Student: The target is a DUF1488 domain-containing protein from Betaproteobacteria, and the binder is a small designed protein.
Target sequence: MQIIFPKQSAIDPDTMGVAFPVEVDGVRRRVLISTEALEDHFGGDHNPDKKSVFEANRHIIEAKARQIIESGAQGDVLLRTAMF
Starting binder sequence: SEEEEAVRRLRALSARQVHIGAVRYLRENDPALLELYLDAAASAKARTEREAAAGSGLTEEEITEKYKSKLIMFVRLNLSVEEQFEVARIGRQN

Computed backbone of the complex, before any changes:
């Protein structure tokens, strides 16, 4: 299983969290991390720029997403505060 | 303010015009962000279709307006004010 994370990210208007891409065996999927997770675990409660909070911690967040994908998750990957 | 004016121009468009403006702008200027926009747009559309199927009591127009609002919110949250004006300009032309 080949998992690649492109460098893009965006604020998701439904959740106000951060969306970023992942490619799994060449197939693009979306990962979403909640505002709560950013606030609870990455110092986001003191920074209104959630995209900057995400980018500063991207390697940790991507590692969690990889772990979940490797466990067999399909579709959009939802990273909630309890997972960290 | 410029921020308020940009949002007003986007809101004056139809949902279709907002979408065309966003897609064309991002295709030319930030294709990687275009992909994230398309994800958000598809998710917003699927959500409004689920609400319509559930018999929520919303009119077709209210559903379309919720969808348009999500597209505008993506643009507002992820593009600069100058880019928002350009999205609006492109949308108006279409």
């Amino acid at each position: 299983m080949q998992i690649i994370f492109p460098k893009q990210s965006a604020i998701d208007p439904d959740t106000m969290g951060v969306a970023f891409p992942v490619e799994v065996d060449g197939v693009r999927r979306r990962v979403l991390i909640s505002t709560e997770a950013l606030e609870d675990h990455f110092g986001g409660d003191h920074n209104p720029d959630k995209k900057s909070v995400f980018e500063a911690n991207r390697h940790i967040i991507e590692a969690k997403a990889r772990q979940i994908i490797e466990s067999g998750a399909q579709g959009d990957v939802l990273l909630r505060t309890a997972m960290f | 303010s410029e921020e308020e004016e940009a949002v007003r121009r986007l809101r004056a468009l139809s949902a279709r015009q907002v979408h065309i403006g966003a897609v064309r702008y991002l295709r030319e200027n930030d294709p990687a962000l275009l992909e994230l926009y398309l994800d958000a747009a598809a998710s917003a559309k699927a959500r409004t279709e689920r609400e319509a199927a559930a018999g929520s009591g919303l009119t077709e127009e209210e559903i379309t307006e919720k969808y348009k609002s999500k597209l505008i919110m993506f643009v507002r949250l992820n593009l600069s004010v100058e880019e928002q004006f350009e999205v609006a300009r492109i949308g108006r032309q279409n």
Every shift in binding discussed here, like every structure, is a computed prediction and not a measurement. The first candidate changes tyrosine 25 to phenylalanine, in the binder's helix 2. Tyr25 has no steady contact with the target. What happens?

Tutor: It ranks better than the start and becomes the baseline. Phe25 doesn't touch the target either. Elsewhere, the binder's Ala40 now rests against the target's Pro13, and the binder's Lys70 side chain hydrogen-bonds to Pro13's backbone while keeping its salt bridge to the target's Asp14. Losing a polar hydroxyl may suit this spot, but the contacts don't show how.

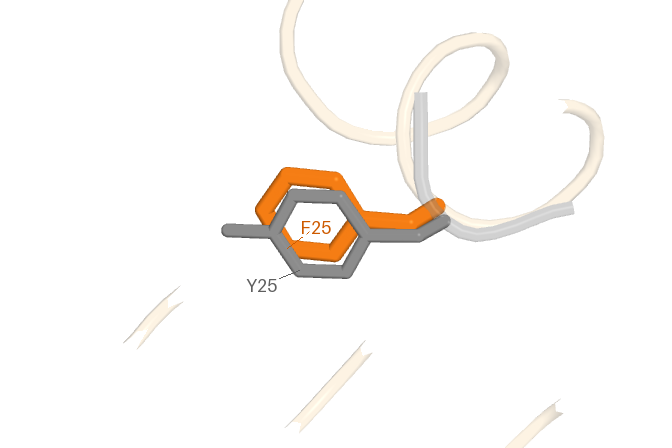
Tyrosine 25 to phenylalanine, with the old side chain in gray and the new one in orange; no target residue is close enough to be drawn. Throughout, dashed lines are the polar contacts of just the one model drawn; the description keeps to bonds found in a majority of the models.

Student: Next, leucine 77 to valine, in helix 4. Leu77 sits against the target's Ile11, Pro13 and Met16. Does a smaller side chain still serve?

Tutor: Predicted affinity falls sharply, so the baseline stays. Val77 keeps Ile11 and Met16 but loses Pro13. Farther away, the binder's Asp30 loses a hydrogen bond to the target's Gln8, and Leu36 loses Ala19 and Pro21. The shorter side chain probably fills this greasy patch less well.

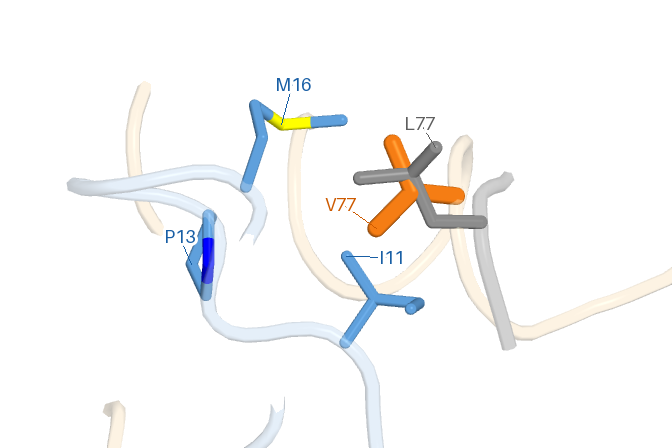
Leucine 77 to valine, near the target's Ile11, Pro13 and Met16.

Student: This candidate carries three substitutions: arginine 24 to glutamine, leucine 36 to methionine and lysine 70 to arginine. Arg24 has no steady contact. Leu36, in helix 3, lies across the target's Gln8, Ser9, Ala10, Ala19, Phe20 and Pro21. Lys70 holds Asp14 and Pro13's backbone.

Tutor: Together they rank worse, and the baseline is unchanged. Met36 loses only Phe20, and Arg70 keeps the salt bridge to Asp14 but not the hydrogen bond to Pro13's backbone. Gln24 still touches nothing. That lost hydrogen bond may matter, but the trial can't say which substitution does the harm.

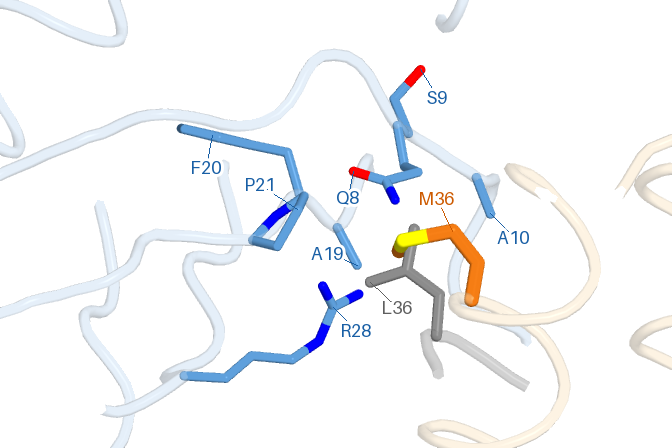
Leucine 36 to methionine, near the target's Gln8, Ser9, Ala10, Ala19, Phe20, Pro21 and Arg28.

Student: Now phenylalanine 74 to leucine, in helix 4. Phe74 rests on the target's Ala10 and Pro13. Is any greasy side chain enough?

Tutor: Apparently not: this one ranks far worse, and the baseline holds. The model no longer places residue 74 in reliable contact with the target. Leucine is hydrophobic too, but it lacks the aromatic ring, which is the likely loss.

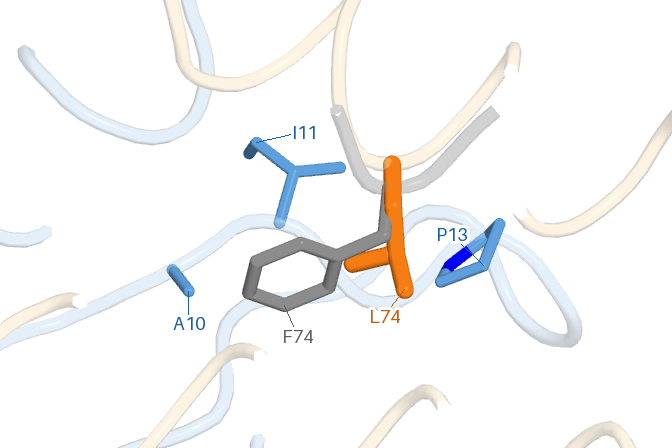
Phenylalanine 74 to leucine, near the target's Ala10, Ile11 and Pro13.

Student: Aspartate 39 to glutamate keeps the negative charge and adds length. Asp39, in helix 3, forms a salt bridge with the target's Arg28 and also touches Arg30.

Tutor: The longer acid is expected to hurt, so the baseline remains. Glu39 keeps the salt bridge to Arg28 but loses Arg30, while Asp30's hydrogen bond to Gln8 and some of Leu36's contacts disappear as well. Charge alone doesn't seem to be enough; the shorter side chain probably fits better.

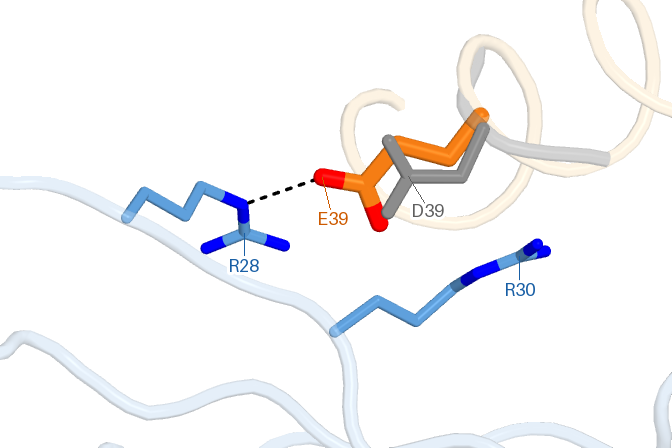
Aspartate 39 to glutamate, near the target's Arg28 and Arg30.

Student: What about glutamate 62 to alanine, in helix 4? Glu62 has no steady contact with the target.

Tutor: Predicted affinity barely moves, and the baseline is kept. Ala62 makes no steady contact either, so removing this charge probably costs the interface little.

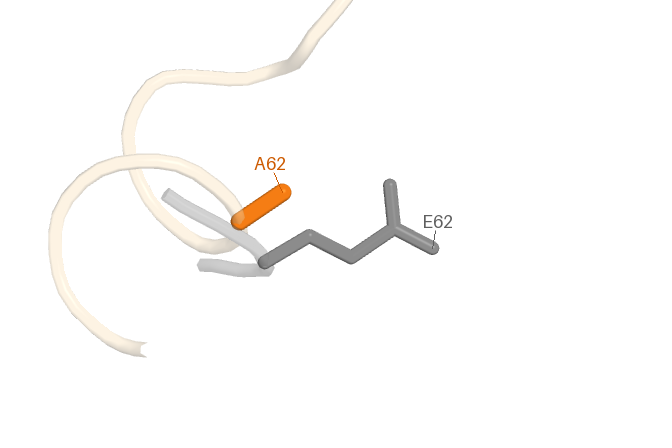
Glutamate 62 to alanine; no target residue is close enough to be drawn.

Student: Another triple: leucine 33 to methionine, leucine 36 to lysine and phenylalanine 74 to leucine. In the baseline, Leu33 touches Gln8, Leu36 covers its broad patch from Gln8 to Pro21, and Phe74 sits on Ala10 and Pro13.

Tutor: This candidate ranks far worse and is not carried forward. The binder is modelled in a different pose, where Lys36 pairs with the target's Glu39, Met33 only grazes the target's Glu36, and Leu74 meets Thr15. Putting a charge where Leu36 met a largely hydrophobic patch is a plausible problem, but the three effects can't be separated.

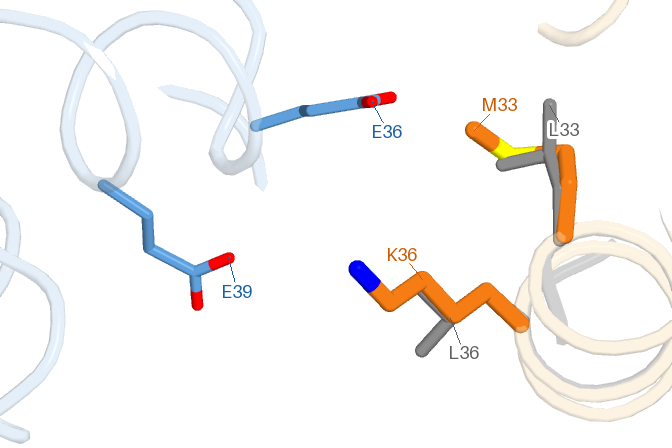
Leucine 36 to lysine and leucine 33 to methionine, with the old binder laid onto the new pose, near the target's Glu36 and Glu39.

Student: Next come leucine 36 to phenylalanine, aspartate 39 to glutamate and methionine 73 to arginine, all at once. Leu36 and Asp39 have the contacts we've covered, and Met73, in helix 4, rests on Pro13.

Tutor: The combination is expected to hurt badly, leaving the baseline in place. Yet Phe36 keeps every contact Leu36 had, Glu39 still pairs with Arg28, and Arg73 even adds a hydrogen bond to Pro13's backbone. The binder's Glu35 also gains a salt bridge to Arg28, while Lys70 loses its hydrogen bond. Glutamate 39 ranks worse on its own, but the contacts don't explain so large a drop.

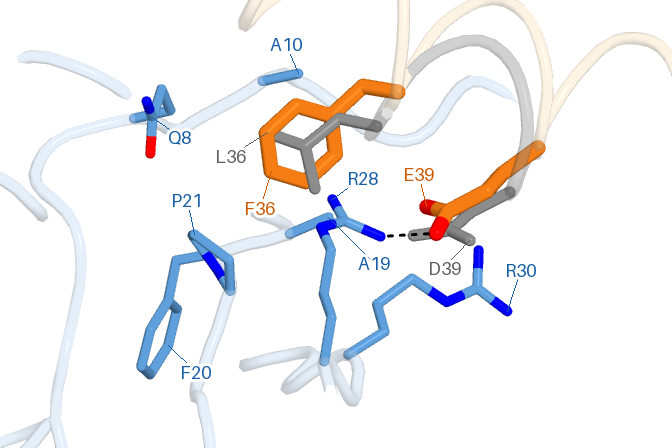
Leucine 36 to phenylalanine and aspartate 39 to glutamate, near the target's Gln8, Ala10, Ala19, Phe20, Pro21, Arg28 and Arg30.

Student: Leucine 33 to tyrosine brings an aromatic ring and a hydroxyl to helix 3. Leu33 touches only Gln8. Does it gain anything?

Tutor: It gains contacts, yet it ranks far worse, and the baseline stands. Tyr33 touches Gln8 and Ala10 and hydrogen-bonds to Ser9's backbone and to the target's Lys51. Meanwhile Ala40 and Leu77 lose Pro13, as does Lys70's hydrogen bond. The bulkier side chain may disturb its neighbors, a reminder that more contacts needn't mean better predicted binding.

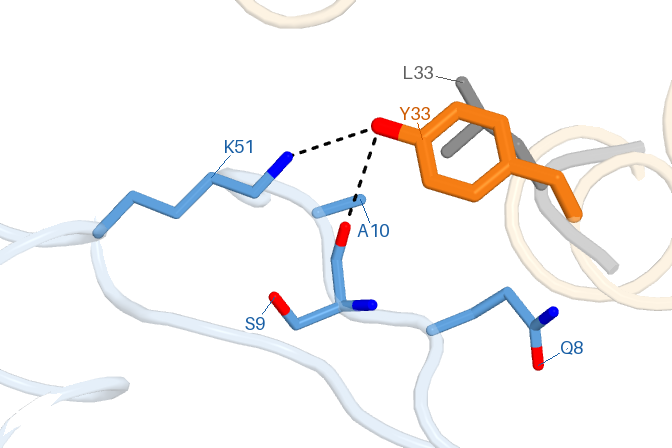
Leucine 33 to tyrosine, near the target's Gln8, Ser9, Ala10 and Lys51.

Student: Back to position 77, this time leucine to phenylalanine. Leu77 still meets Ile11, Pro13 and Met16.

Tutor: The two are nearly level, so the baseline isn't replaced. Phe77 keeps Ile11 and Met16 but loses Pro13, which Lys70 now touches more closely. A large hydrophobic side chain seems tolerable here.

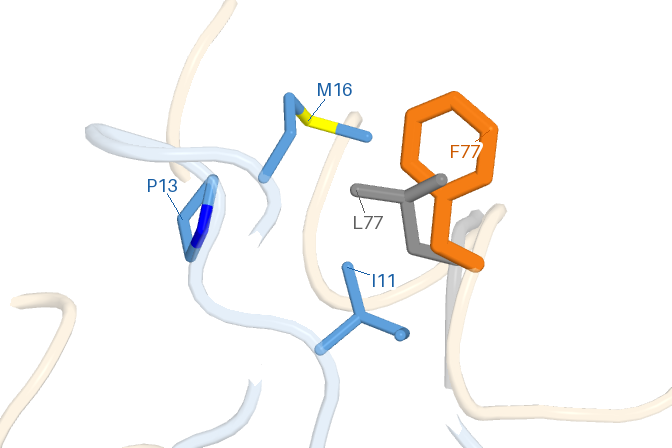
Leucine 77 to phenylalanine, near the target's Ile11, Pro13 and Met16.

Student: And leucine 77 to alanine, which trims the same side chain much further?

Tutor: Predicted affinity drops steeply, and the baseline stays. Ala77 reaches only Ile11, losing Pro13 and Met16. So small a side chain probably leaves too little hydrophobic surface in contact.

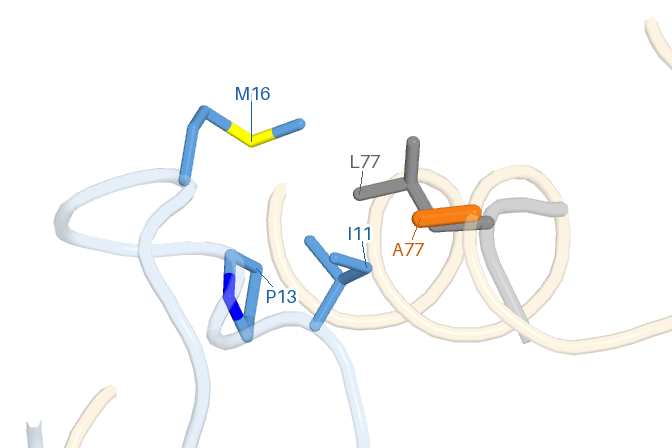
Leucine 77 to alanine, near the target's Ile11, Pro13 and Met16.

Student: The next candidate combines alanine 32 to arginine, glutamate 35 to aspartate and arginine 47 to histidine, all in helix 3. Ala32 touches Gln8, Glu35 lies against Arg28, and Arg47 forms a salt bridge with Asp14.

Tutor: It ranks worse, so nothing carries over. The pose shifts: Arg32 pairs with the target's Glu39, while Asp35 and His47 have no steady contact. Losing the charge pair with Asp14 may contribute, but the substitutions can't be judged separately.

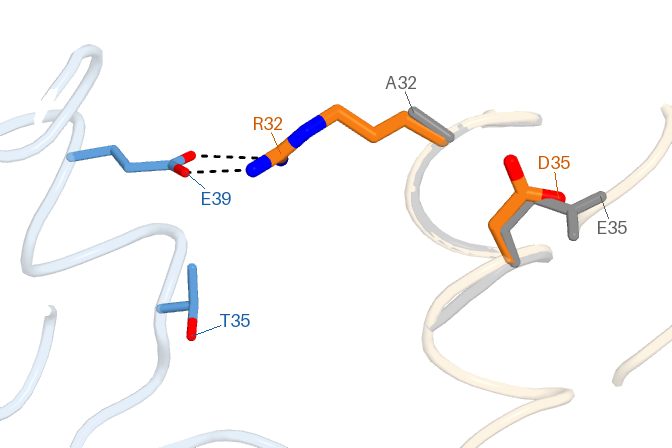
Alanine 32 to arginine and glutamate 35 to aspartate, with the old binder laid onto the new pose, near the target's Thr35 and Glu39.

Student: Phenylalanine 74 to methionine offers a long, flexible hydrophobic side chain. Can it replace the ring on Ala10 and Pro13?

Tutor: The prediction is a large loss, and the baseline is unchanged. Met74 keeps Pro13 but loses Ala10, and Lys70's hydrogen bond to Pro13's backbone goes too. As with leucine, the missing aromatic ring is the likeliest reason.

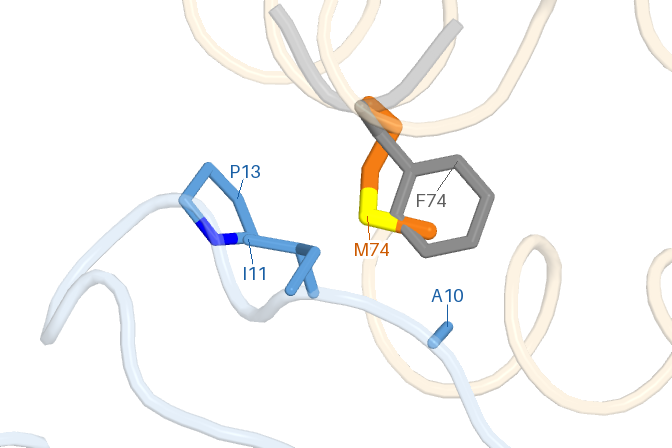
Phenylalanine 74 to methionine, near the target's Ala10, Ile11 and Pro13.

Student: Here is a triple with alanine 32 to aspartate, leucine 36 to methionine and leucine 77 to valine. Ala32 touches Gln8, Leu36 spans Gln8 to Pro21, and Leu77 covers Ile11, Pro13 and Met16.

Tutor: It ranks better and becomes the new baseline. Asp32 forms a salt bridge with the target's Lys7 and a hydrogen bond to Gln8. Met36 gives up Phe20 and Pro21, while Val77 keeps all three of Leu77's contacts. The new pairing of opposite charges is a plausible help, but no candidate tests it alone.

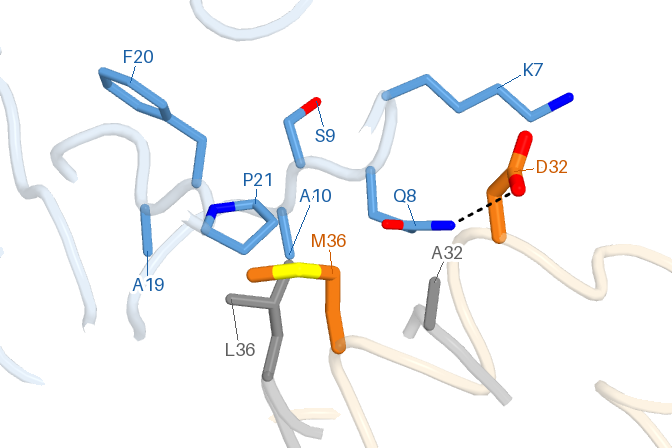
Leucine 36 to methionine and alanine 32 to aspartate, near the target's Lys7, Gln8, Ser9, Ala10, Ala19, Phe20 and Pro21.

Student: On that new baseline, glutamate 65 to glutamine removes a charge from helix 4. Glu65 has no steady target contact.

Tutor: There's little to separate the two, and the baseline stays. Gln65 doesn't make steady contact either, which fits a position away from the interface.

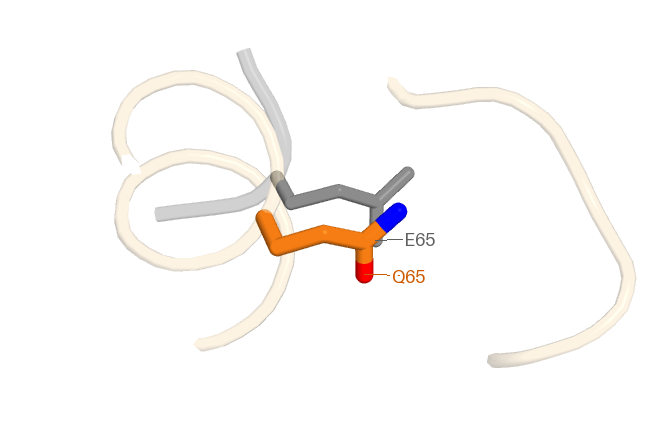
Glutamate 65 to glutamine; no target residue is close enough to be drawn.

Student: Then valine 77 to isoleucine, a slightly larger side chain. Val77 now touches Ile11, Pro13 and Met16.

Tutor: It ranks far worse, and the baseline is retained. Ile77 loses Pro13, and Leu33 loses Ala10. The extra bulk may fit poorly beside the other new side chains, though so small a change in contacts hardly accounts for the size of the drop.

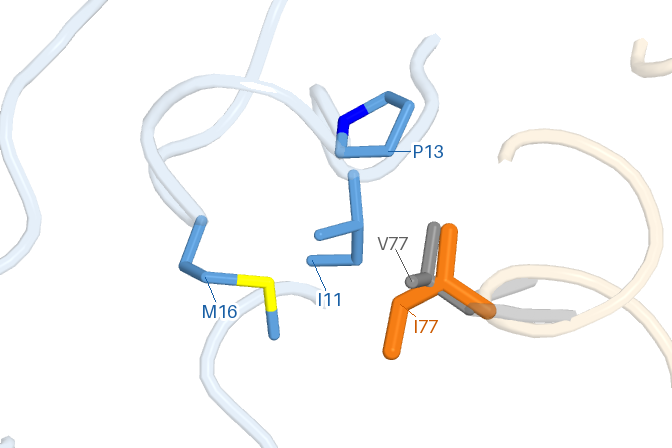
Valine 77 to isoleucine, near the target's Ile11, Pro13 and Met16.

Student: So which design finishes on top?

Tutor: The candidate with Asp32, Met36 and Val77, which also carries Phe25. It ranks far better than the start.
Final binder sequence: SEEEEAVRRLRALSARQVHIGAVRFLRENDPDLLEMYLDAAASAKARTEREAAAGSGLTEEEITEKYKSKLIMFVRVNLSVEEQFEVARIGRQN

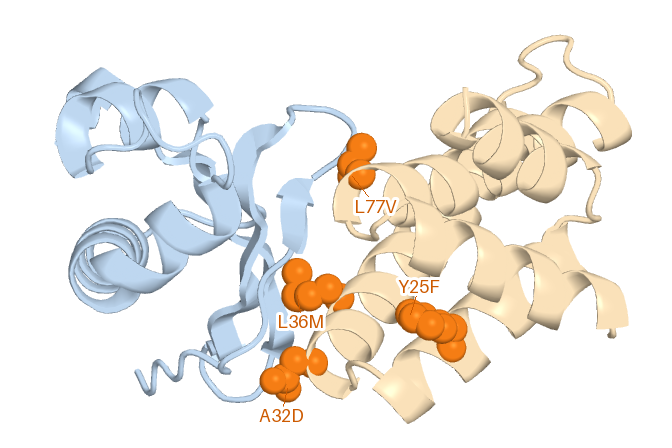
The whole final complex, with the target in pale blue, the binder in pale orange and the side chains that differ from the start as orange spheres.

Student: What does this target want from a binder?

Tutor: The predictions favor a hydrophobic core flanked by matched charges. At 74, keep phenylalanine against Ala10; leucine and methionine both rank far worse. At 77, use a hydrophobic side chain against Ile11 and Met16, but choose it in context: valine hurts alone yet belongs to the best combination, where isoleucine hurts. Alanine looks too small in the earlier baseline.

At 36, leucine and methionine both appear in good designs, while lysine and phenylalanine appear only in poor combinations, so their own effects stay uncertain. At 33, leucine is favored over tyrosine.

For charge, keep aspartate at 39 facing Arg28, since glutamate ranks worse. Aspartate at 32 looks promising opposite Lys7, and a positive side chain at 70 suits Asp14, though neither is tested alone. Avoid trading a good fit for extra contacts, and expect little from removing the charges at 62 and 65.